# Side-chain changes in a minibinder for a PAS fold-4 domain

The target is a PAS fold-4 domain-containing protein from Rhodospirillales.

Target sequence: MRNPTPTYKLVHHQLAASDLGGPLFQPVLQVWNELKKDAFAPSWAVADILKYPAAAVPYFTVVEVIENPQKFKYRFWGTGLADVKGFDYTGRSPLDHLPEEHGRAIDREYRMVVAERRAIAFVHDLRPRTDQPSRFQECLRLPMSNDGETVTHVISYSDWQTENEKWKRFFETQ

Starting binder sequence: MDEDDENELFKFISEFLEAKRRGMSKAEKKEYLDRLEEWMRKYPEYKDVLEKLRRAIKEALRR

Structure prediction before any mutation:
Amino acid sequence: MRNPTPTYKLVHHQLAASDLGGPLFQPVLQVWNELKKDAFAPSWAVADILKYPAAAVPYFTVVEVIENPQKFKYRFWGTGLADVKGFDYTGRSPLDHLPEEHGRAIDREYRMVVAERRAIAFVHDLRPRTDQPSRFQECLRLPMSNDGETVTHVISYSDWQTENEKWKRFFETQ
Amino acid sequence: MDEDDENELFKFISEFLEAKRRGMSKAEKKEYLDRLEEWMRKYPEYKDVLEKLRRAIKEALRR
Repeated sequence: MRNPTPTYKLVHHQLAASDLGGPLFQPVLQVWNELKKDAFAPSWAVADILKYPAAAVPYFTVVEVIENPQKFKYRFWGTGLADVKGFDYTGRSPLDHLPEEHGRAIDREYRMVVAERRAIAFVHDLRPRTDQPSRFQECLRLPMSNDGETVTHVISYSDWQTENEKWKRFFETQ
Repeated sequence: MDEDDENELFKFISEFLEAKRRGMSKAEKKEYLDRLEEWMRKYPEYKDVLEKLRRAIKEALRR
């Protein structure tokens, strides 16, 4: 079992996708928009992940949406993300994150994407319980649909490559 | 596709992307393509998915 560092707290805010500042957010969103065309979301197949910018994909996650009851399961946890955070949640649920309030907030974001059937951006305020300053990280969540009717998967991307060593040190000291 | 097989395919993709990020020798490029061809021989029922993946990997290697 992989345990995240318990010494920080996430506070989640929604923002417009156009307000995302990291250099690869708009390229990622552009690919997503091109793939979906007139549909509310593109179809999802495992090979499609390679259509996205190669520099961003190591920092993706993909969840599968499971219904009745609605839950989420990580099907892809990017290797760059694992390197930065020091854990890999492939096969786990967002609800498995610790502390539990972080897991519930991430789960709520996924439920929002499913319900609203659109790309949604968030900013995560990482507030350490130590004396270290807060850090902010943007997150883009993109619905995918294999039946054209429901959200079946969600791709998520955050920019951990900009200031990568600072992010690694942040997670190492939490 | 079977869930376990999809998980293994994602693991293969993740390994490929990491190798590409580090820089790949000619021998490493061949190794990844050979592993994919082995998948295609073992799992003809996944032909459509594996052909799409093969094209995407070849395109990624050209850049």

All structures and effects on binding described here are computed, not measured.

## Binder helix 1 at the target's Trp44 and Leu50

With arginine in place of binder Ile13 and isoleucine in place of Leu17, the predicted interface becomes weaker. Originally, Ile13 rests on target Ile49 and Leu50, and Leu17 on target Leu50 and Val57. The mutant cannot be placed reliably. A charge on this nonpolar surface is a plausible cause, though the changes are not separated.

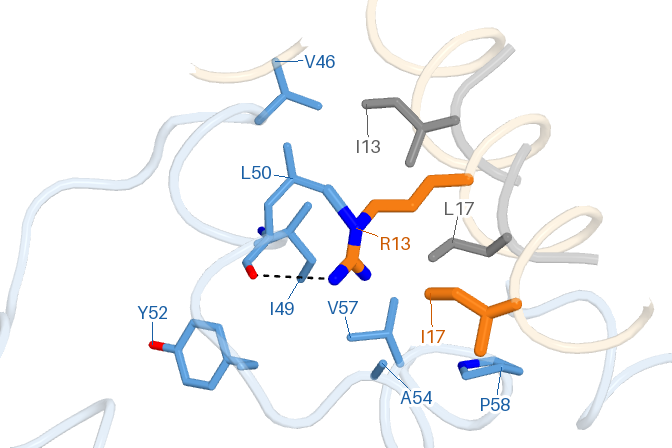
Arginine at binder position 13 and isoleucine at 17 near target Ile49, Leu50 and Val57, with old side chains gray, new ones orange and target residues blue. In every panel, a dashed line is a polar contact in that particular model; some don't hold up in repeat predictions, and the text doesn't count them.

Given glutamine in place of Glu6, the binder is predicted to bind worse than the incumbent, still the starting design. Glu6 forms a salt bridge with target Arg75, which a neutral amide cannot reproduce. No dependable pose emerges, suggesting that the starting interface relies on this pairing.

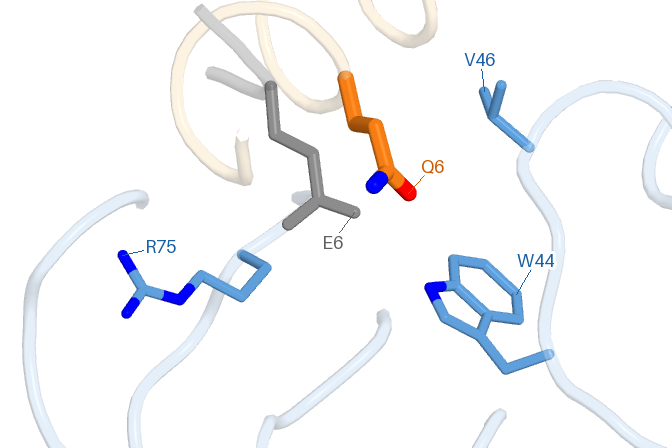
Glutamine at binder position 6 with target Trp44, Val46 and Arg75.

Modeled next is lysine in place of binder Phe10, which appears to impair binding. The ring lies against target Trp44, Val46 and Phe76, whereas the mutant's position is uncertain. These hydrophobic partners probably offer no compensation for burying a charge.

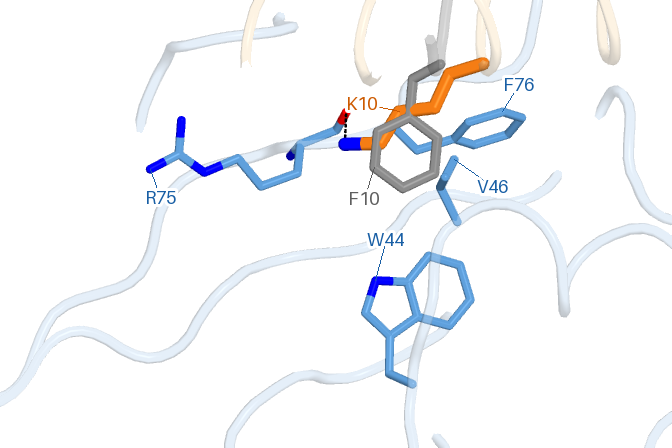
Lysine at binder position 10 with target Trp44, Val46, Arg75 and Phe76.

Phenylalanine in place of binder Asn7: predicted binding improves greatly. Asparagine only grazes target Arg75, but the ring packs against Trp44, Val62, Arg75 and Phe76, apparently filling an unused, largely hydrophobic site. The charge pairs also rearrange. Binder Glu3 and Asp4 now bridge to target Arg75, while Glu6 no longer does, and Glu3 gives up target Lys73 and hydrogen-bonds to His153. This mutant becomes the incumbent.

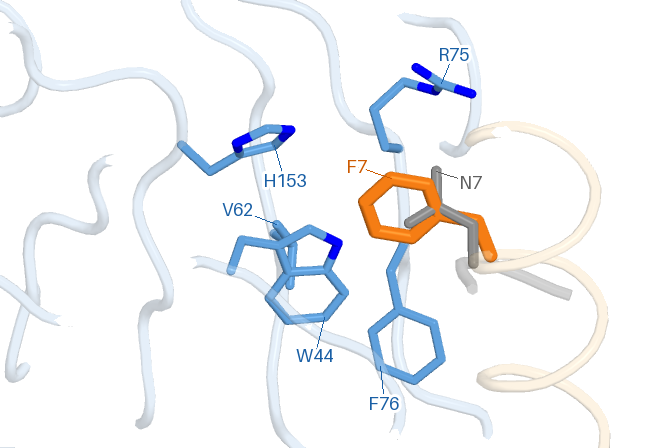
Phenylalanine at binder position 7 with target Trp44, Val62, Arg75, Phe76 and His153, the old binder laid onto the new pose.

The mutant with methionine in place of binder Glu6 and tryptophan in place of Leu53 is a worse predicted binder than the incumbent. Position 6 shifts from target Val46 to Trp44, and the larger ring at 53 still reaches only target Leu50. Binder Glu18 also loses its contacts with target Pro58, Tyr59 and Gly80 and approaches the like-charged Asp83. Either change could be responsible, and both are dropped.

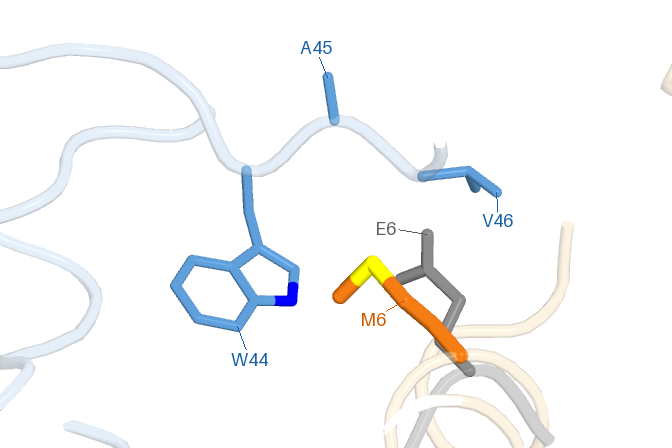
Methionine at binder position 6 with target Trp44, Ala45 and Val46.

## The target's Asp83, Val46 and Ala54 surfaces

With histidine in place of binder Glu18, the predicted interface becomes stronger. Glutamate touches target Pro58 and Gly80 and hydrogen-bonds to Tyr59. Histidine keeps the packing, extends it to Thr79 and hydrogen-bonds to Asp83 instead. Removing a negative charge near that aspartate probably helps, and the change is retained.

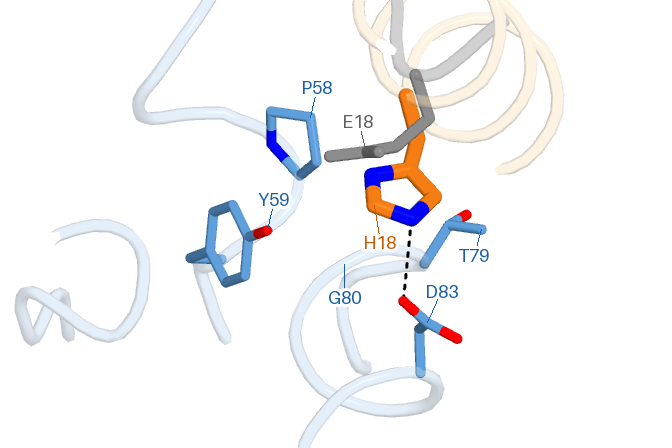
Histidine at binder position 18 with target Pro58, Tyr59, Thr79, Gly80 and Asp83.

Given glutamine in place of Glu6 and leucine in place of Phe10, the binder is predicted to bind better. Gln6 keeps the packing on target Val46 and adds a hydrogen bond to its backbone. Leu10 holds target Trp44, Ile49 and Phe76 but no longer reaches Val57. Glutamine was unfavorable earlier, but position 6 now has no salt bridge to lose, which may explain the difference. Both changes are kept, with neither credited alone.

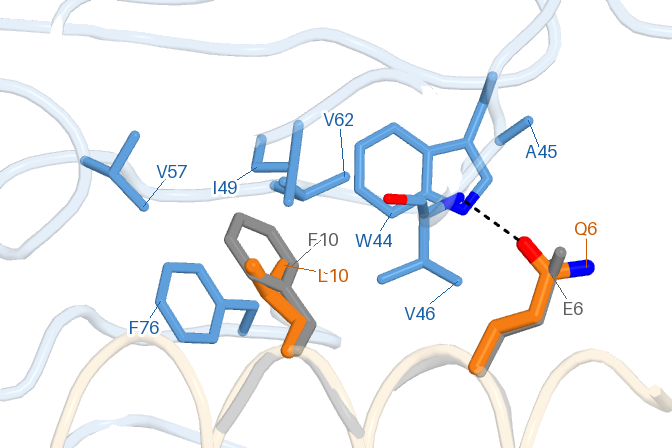
Glutamine at binder position 6 and leucine at 10 with target residues including Trp44, Val46, Ile49 and Phe76.

Lysine in place of binder Asp34, modeled with methionine in place of Ala56, appears to enhance binding. Position 34, on helix 2, has no persistent target contact in either form, and Met56, on helix 3, merely brushes target Ala54, where alanine had no steady partner. Binder Lys52 newly packs on target Leu50 and hydrogen-bonds to its backbone. The changed residues' own contacts hardly explain the gain. Both enter the incumbent.

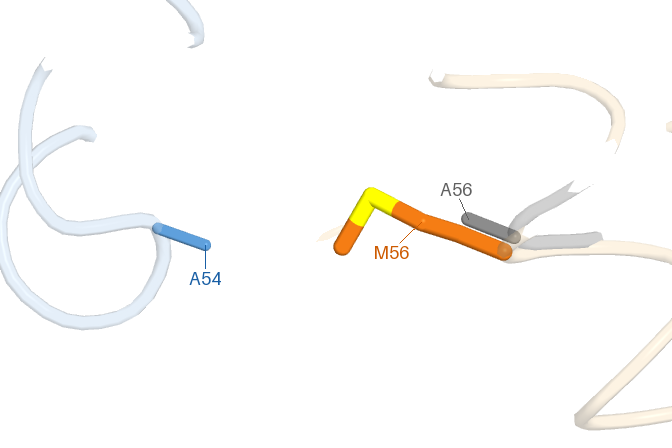
Methionine at binder position 56 with target Ala54.

Arginine in place of binder Leu9: predicted binding deteriorates. Leucine packs against target Val46, which arginine scarcely reaches. A charged side chain seems a poor cover for this small hydrophobic residue, and Leu9 stays.

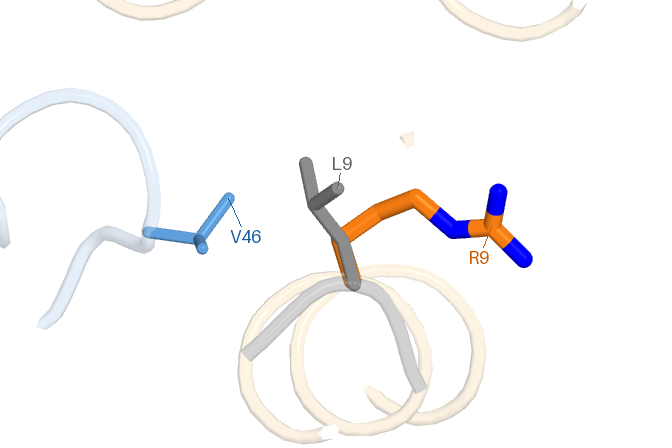
Arginine at binder position 9 with target Val46.

The mutant with isoleucine in place of binder Leu10 and phenylalanine in place of Leu17 is predicted to bind worse than the incumbent. Both positions keep their partners, with Ile10 adding target Val46 and Phe17 adding target Leu50. However, binder Gln6 loses its hydrogen bond to the backbone of target Val46, and His18 its packing on target Asp83. The new shapes may disturb the seating of helix 1, so added contact need not mean a better fit. Neither is kept.

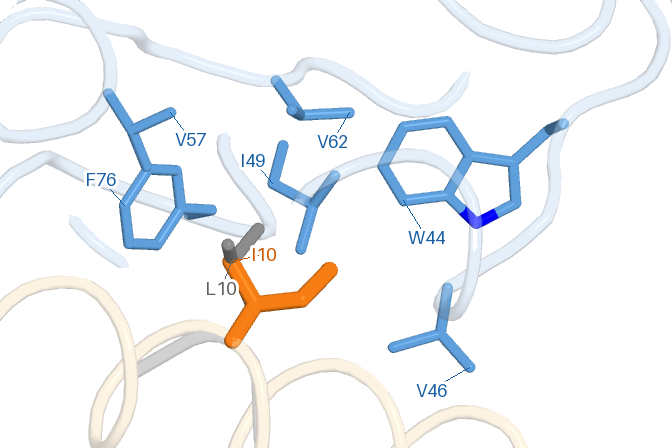
Isoleucine at binder position 10 with target Trp44, Val46, Ile49, Val57, Val62 and Phe76.

## Binder helices 1 and 3

With arginine in place of binder Lys11, the predicted interface is about as strong as before. Lysine lightly touches target Phe76, Thr79 and Asp88, while arginine packs on Phe76 and hydrogen-bonds to the Arg75 backbone. These closer contacts bring no evident gain, and the incumbent stands.

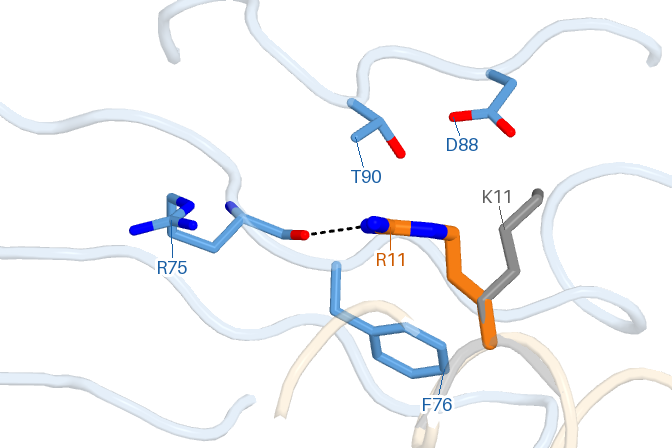
Arginine at binder position 11 with target Arg75, Phe76, Asp88 and Thr90.

Given arginine in place of Glu15, the binder is expected to bind no differently. Both residues hydrogen-bond to target Thr79 through their own backbone, which probably explains why reversing the charge matters so little. Glu15 remains.

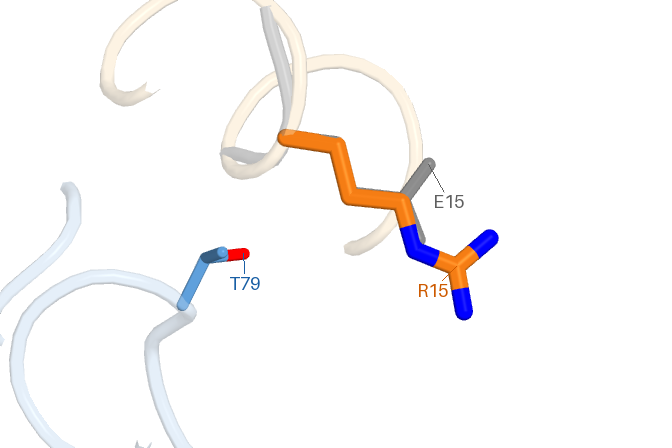
Arginine at binder position 15 with target Thr79.

Modeled here is glutamine in place of binder Lys52, which appears to leave binding unaffected. Packing on target Leu50 persists, but the hydrogen bond to its backbone disappears, suggesting that this bond is dispensable. The incumbent keeps lysine.

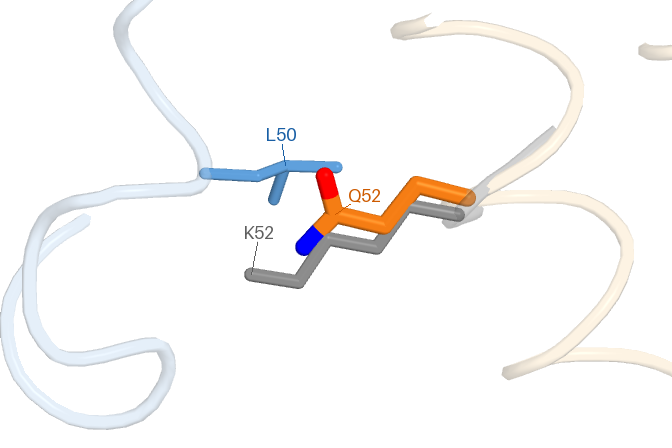
Glutamine at binder position 52 with target Leu50.

Methionine in place of binder Leu9: predicted binding holds steady. Methionine covers target Val46 as leucine does. Together with the arginine mutant, this suggests that nonpolar character matters more here than exact shape. The change is not adopted.

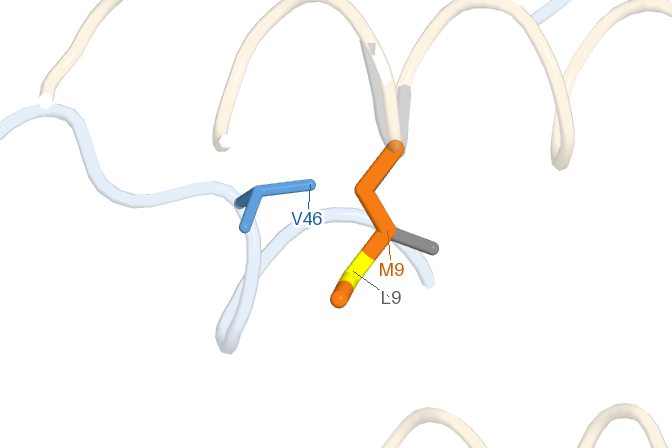
Methionine at binder position 9 with target Val46.

The mutant with isoleucine in place of binder Val49 is predicted to bind about as well as the incumbent. Either residue on helix 3 lies against target Ala47 and Leu50. The extra carbon finds no new partner, and valine stays.

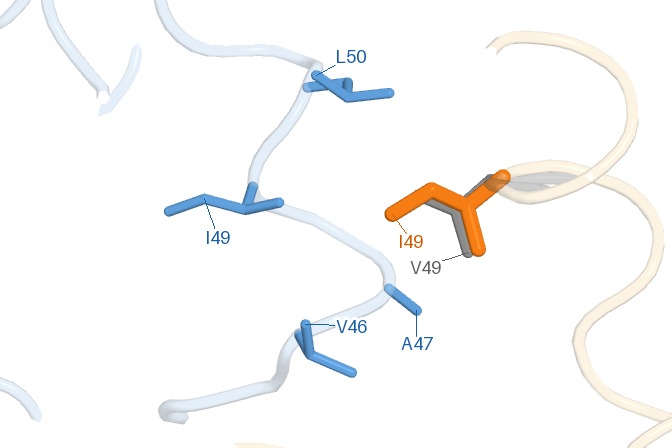
Isoleucine at binder position 49 with target Val46, Ala47, Ile49 and Leu50.

With glutamine in place of binder Arg21, the predicted interface is neither stronger nor weaker. Arginine skims target Ala55, Tyr59 and Gln161, and glutamine only the first two. Binder His18 loses its hydrogen bond to target Asp83 without evident cost, so that bond alone may not explain the advantage of histidine. Arg21 is retained.

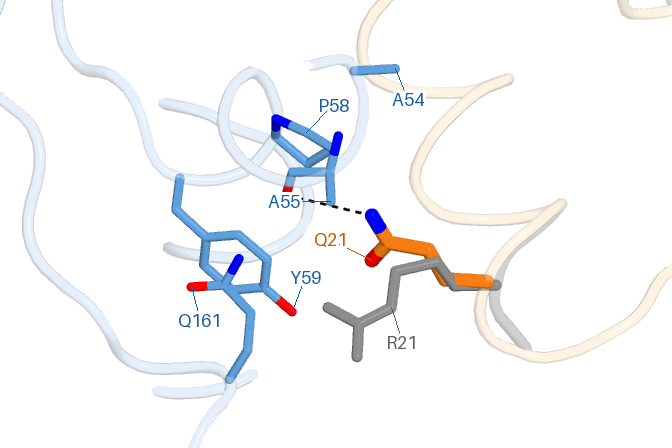
Glutamine at binder position 21 with target Ala54, Ala55, Pro58, Tyr59 and Gln161.

Given tyrosine in place of Leu17, the binder is expected to bind about equally well. Both side chains pack on target Ala54, Val57 and Pro58. Elsewhere, binder Arg22 gains a salt bridge with target Asp83, while His18 loses its packing there. The site evidently accepts a ring, which casts some suspicion on Ile10 in the earlier mutant containing Phe17. Leucine stays.

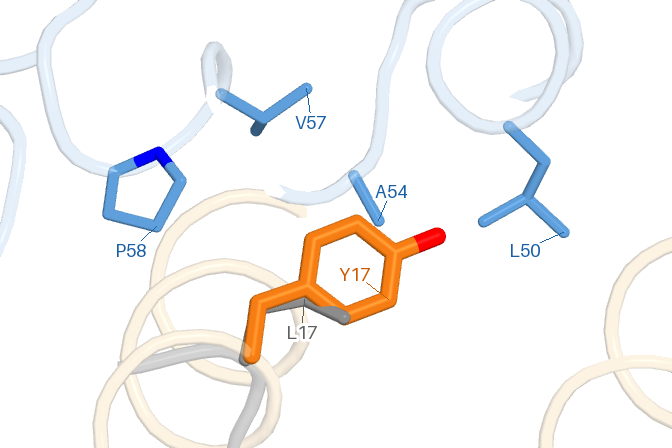
Tyrosine at binder position 17 with target Leu50, Ala54, Val57 and Pro58.

Arginine in place of binder Lys11, now modeled with glutamate in place of Arg55, appears to leave binding unchanged. Arg11 again engages target Phe76 and the Arg75 backbone, and position 55 has no lasting target contact with either charge. Since Arg11 alone is neutral, Glu55 probably is too. Neither is carried forward.

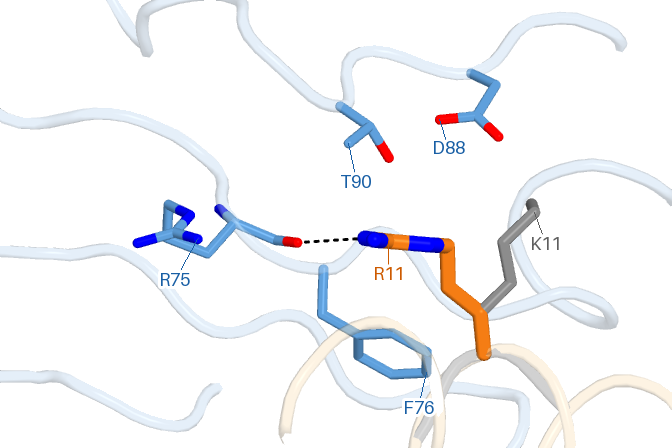
Arginine at binder position 11 with target Arg75, Phe76, Asp88 and Thr90.

Aspartate in place of binder Gln6 with glutamate in place of Phe7: predicted binding deteriorates. Asp6 still touches target Val46 but lacks the hydrogen bond to its backbone. Glu7 forms a salt bridge with target Arg75 but abandons Trp44, Val62 and Phe76. Binder Asp4 loses its own bridge to that arginine, and Glu3 its bond to target His153. Losing the ring is the likelier cause, given its earlier effect alone, though the changes are not separated. Both are discarded.

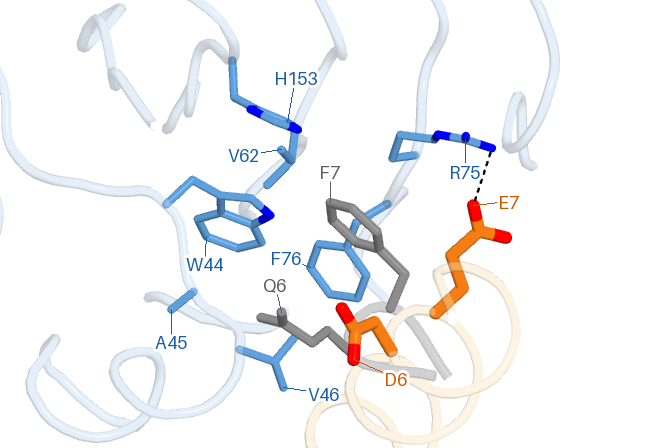
Aspartate at binder position 6 and glutamate at 7 with target residues including Trp44, Val46, Val62, Arg75 and Phe76.

## The interface as a whole

The best design carries Gln6, Phe7, Leu10, His18, Lys34 and Met56. It is predicted to bind far better than the starting design, with a confidently modeled interface.

Final binder sequence: MDEDDQFELLKFISEFLHAKRRGMSKAEKKEYLKRLEEWMRKYPEYKDVLEKLRRMIKEALRR

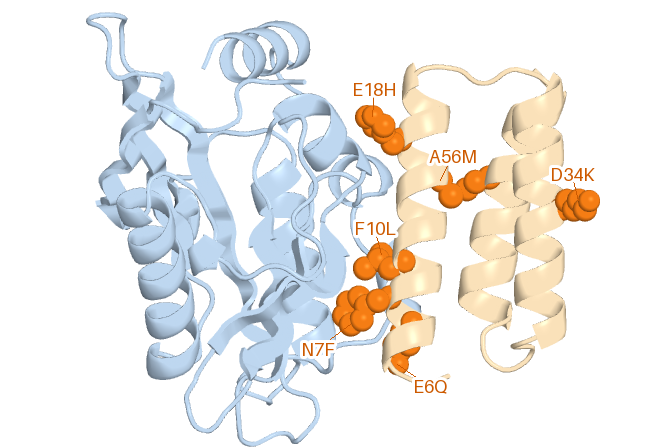
The whole final complex, with the target pale blue, the binder pale orange and side chains that differ from the start as orange spheres.

The predictions favor an interface carried by binder helix 1, above all by an aromatic ring at position 7 against target Trp44, Val62, Arg75 and Phe76. Nonpolar side chains extend this contact: leucine or methionine at 9 on target Val46, leucine at 10 on target Trp44, Ile49 and Phe76, and leucine or tyrosine at 17 on target Ala54, Val57 and Pro58. Binder Val49 and Leu53 add packing from helix 3 around target Leu50.

Among polar residues, the predictions favor histidine over glutamate at binder position 18, near target Asp83. Binder Glu3 and Asp4 pair with target Arg75, and Gln6 suits the target Val46 backbone in a design containing Phe7 and Leu10. Lys34 and Met56 are favored as a pair for unclear reasons, while binder positions 11, 15, 21, 52 and 55 tolerate the polar alternatives tried.

The predictions argue against positive charge at binder positions 9 and 10, and possibly 13. They also disfavor removing the Glu6 salt bridge while the interface still appears to depend on it, or trading the ring at position 7 for another salt bridge to target Arg75.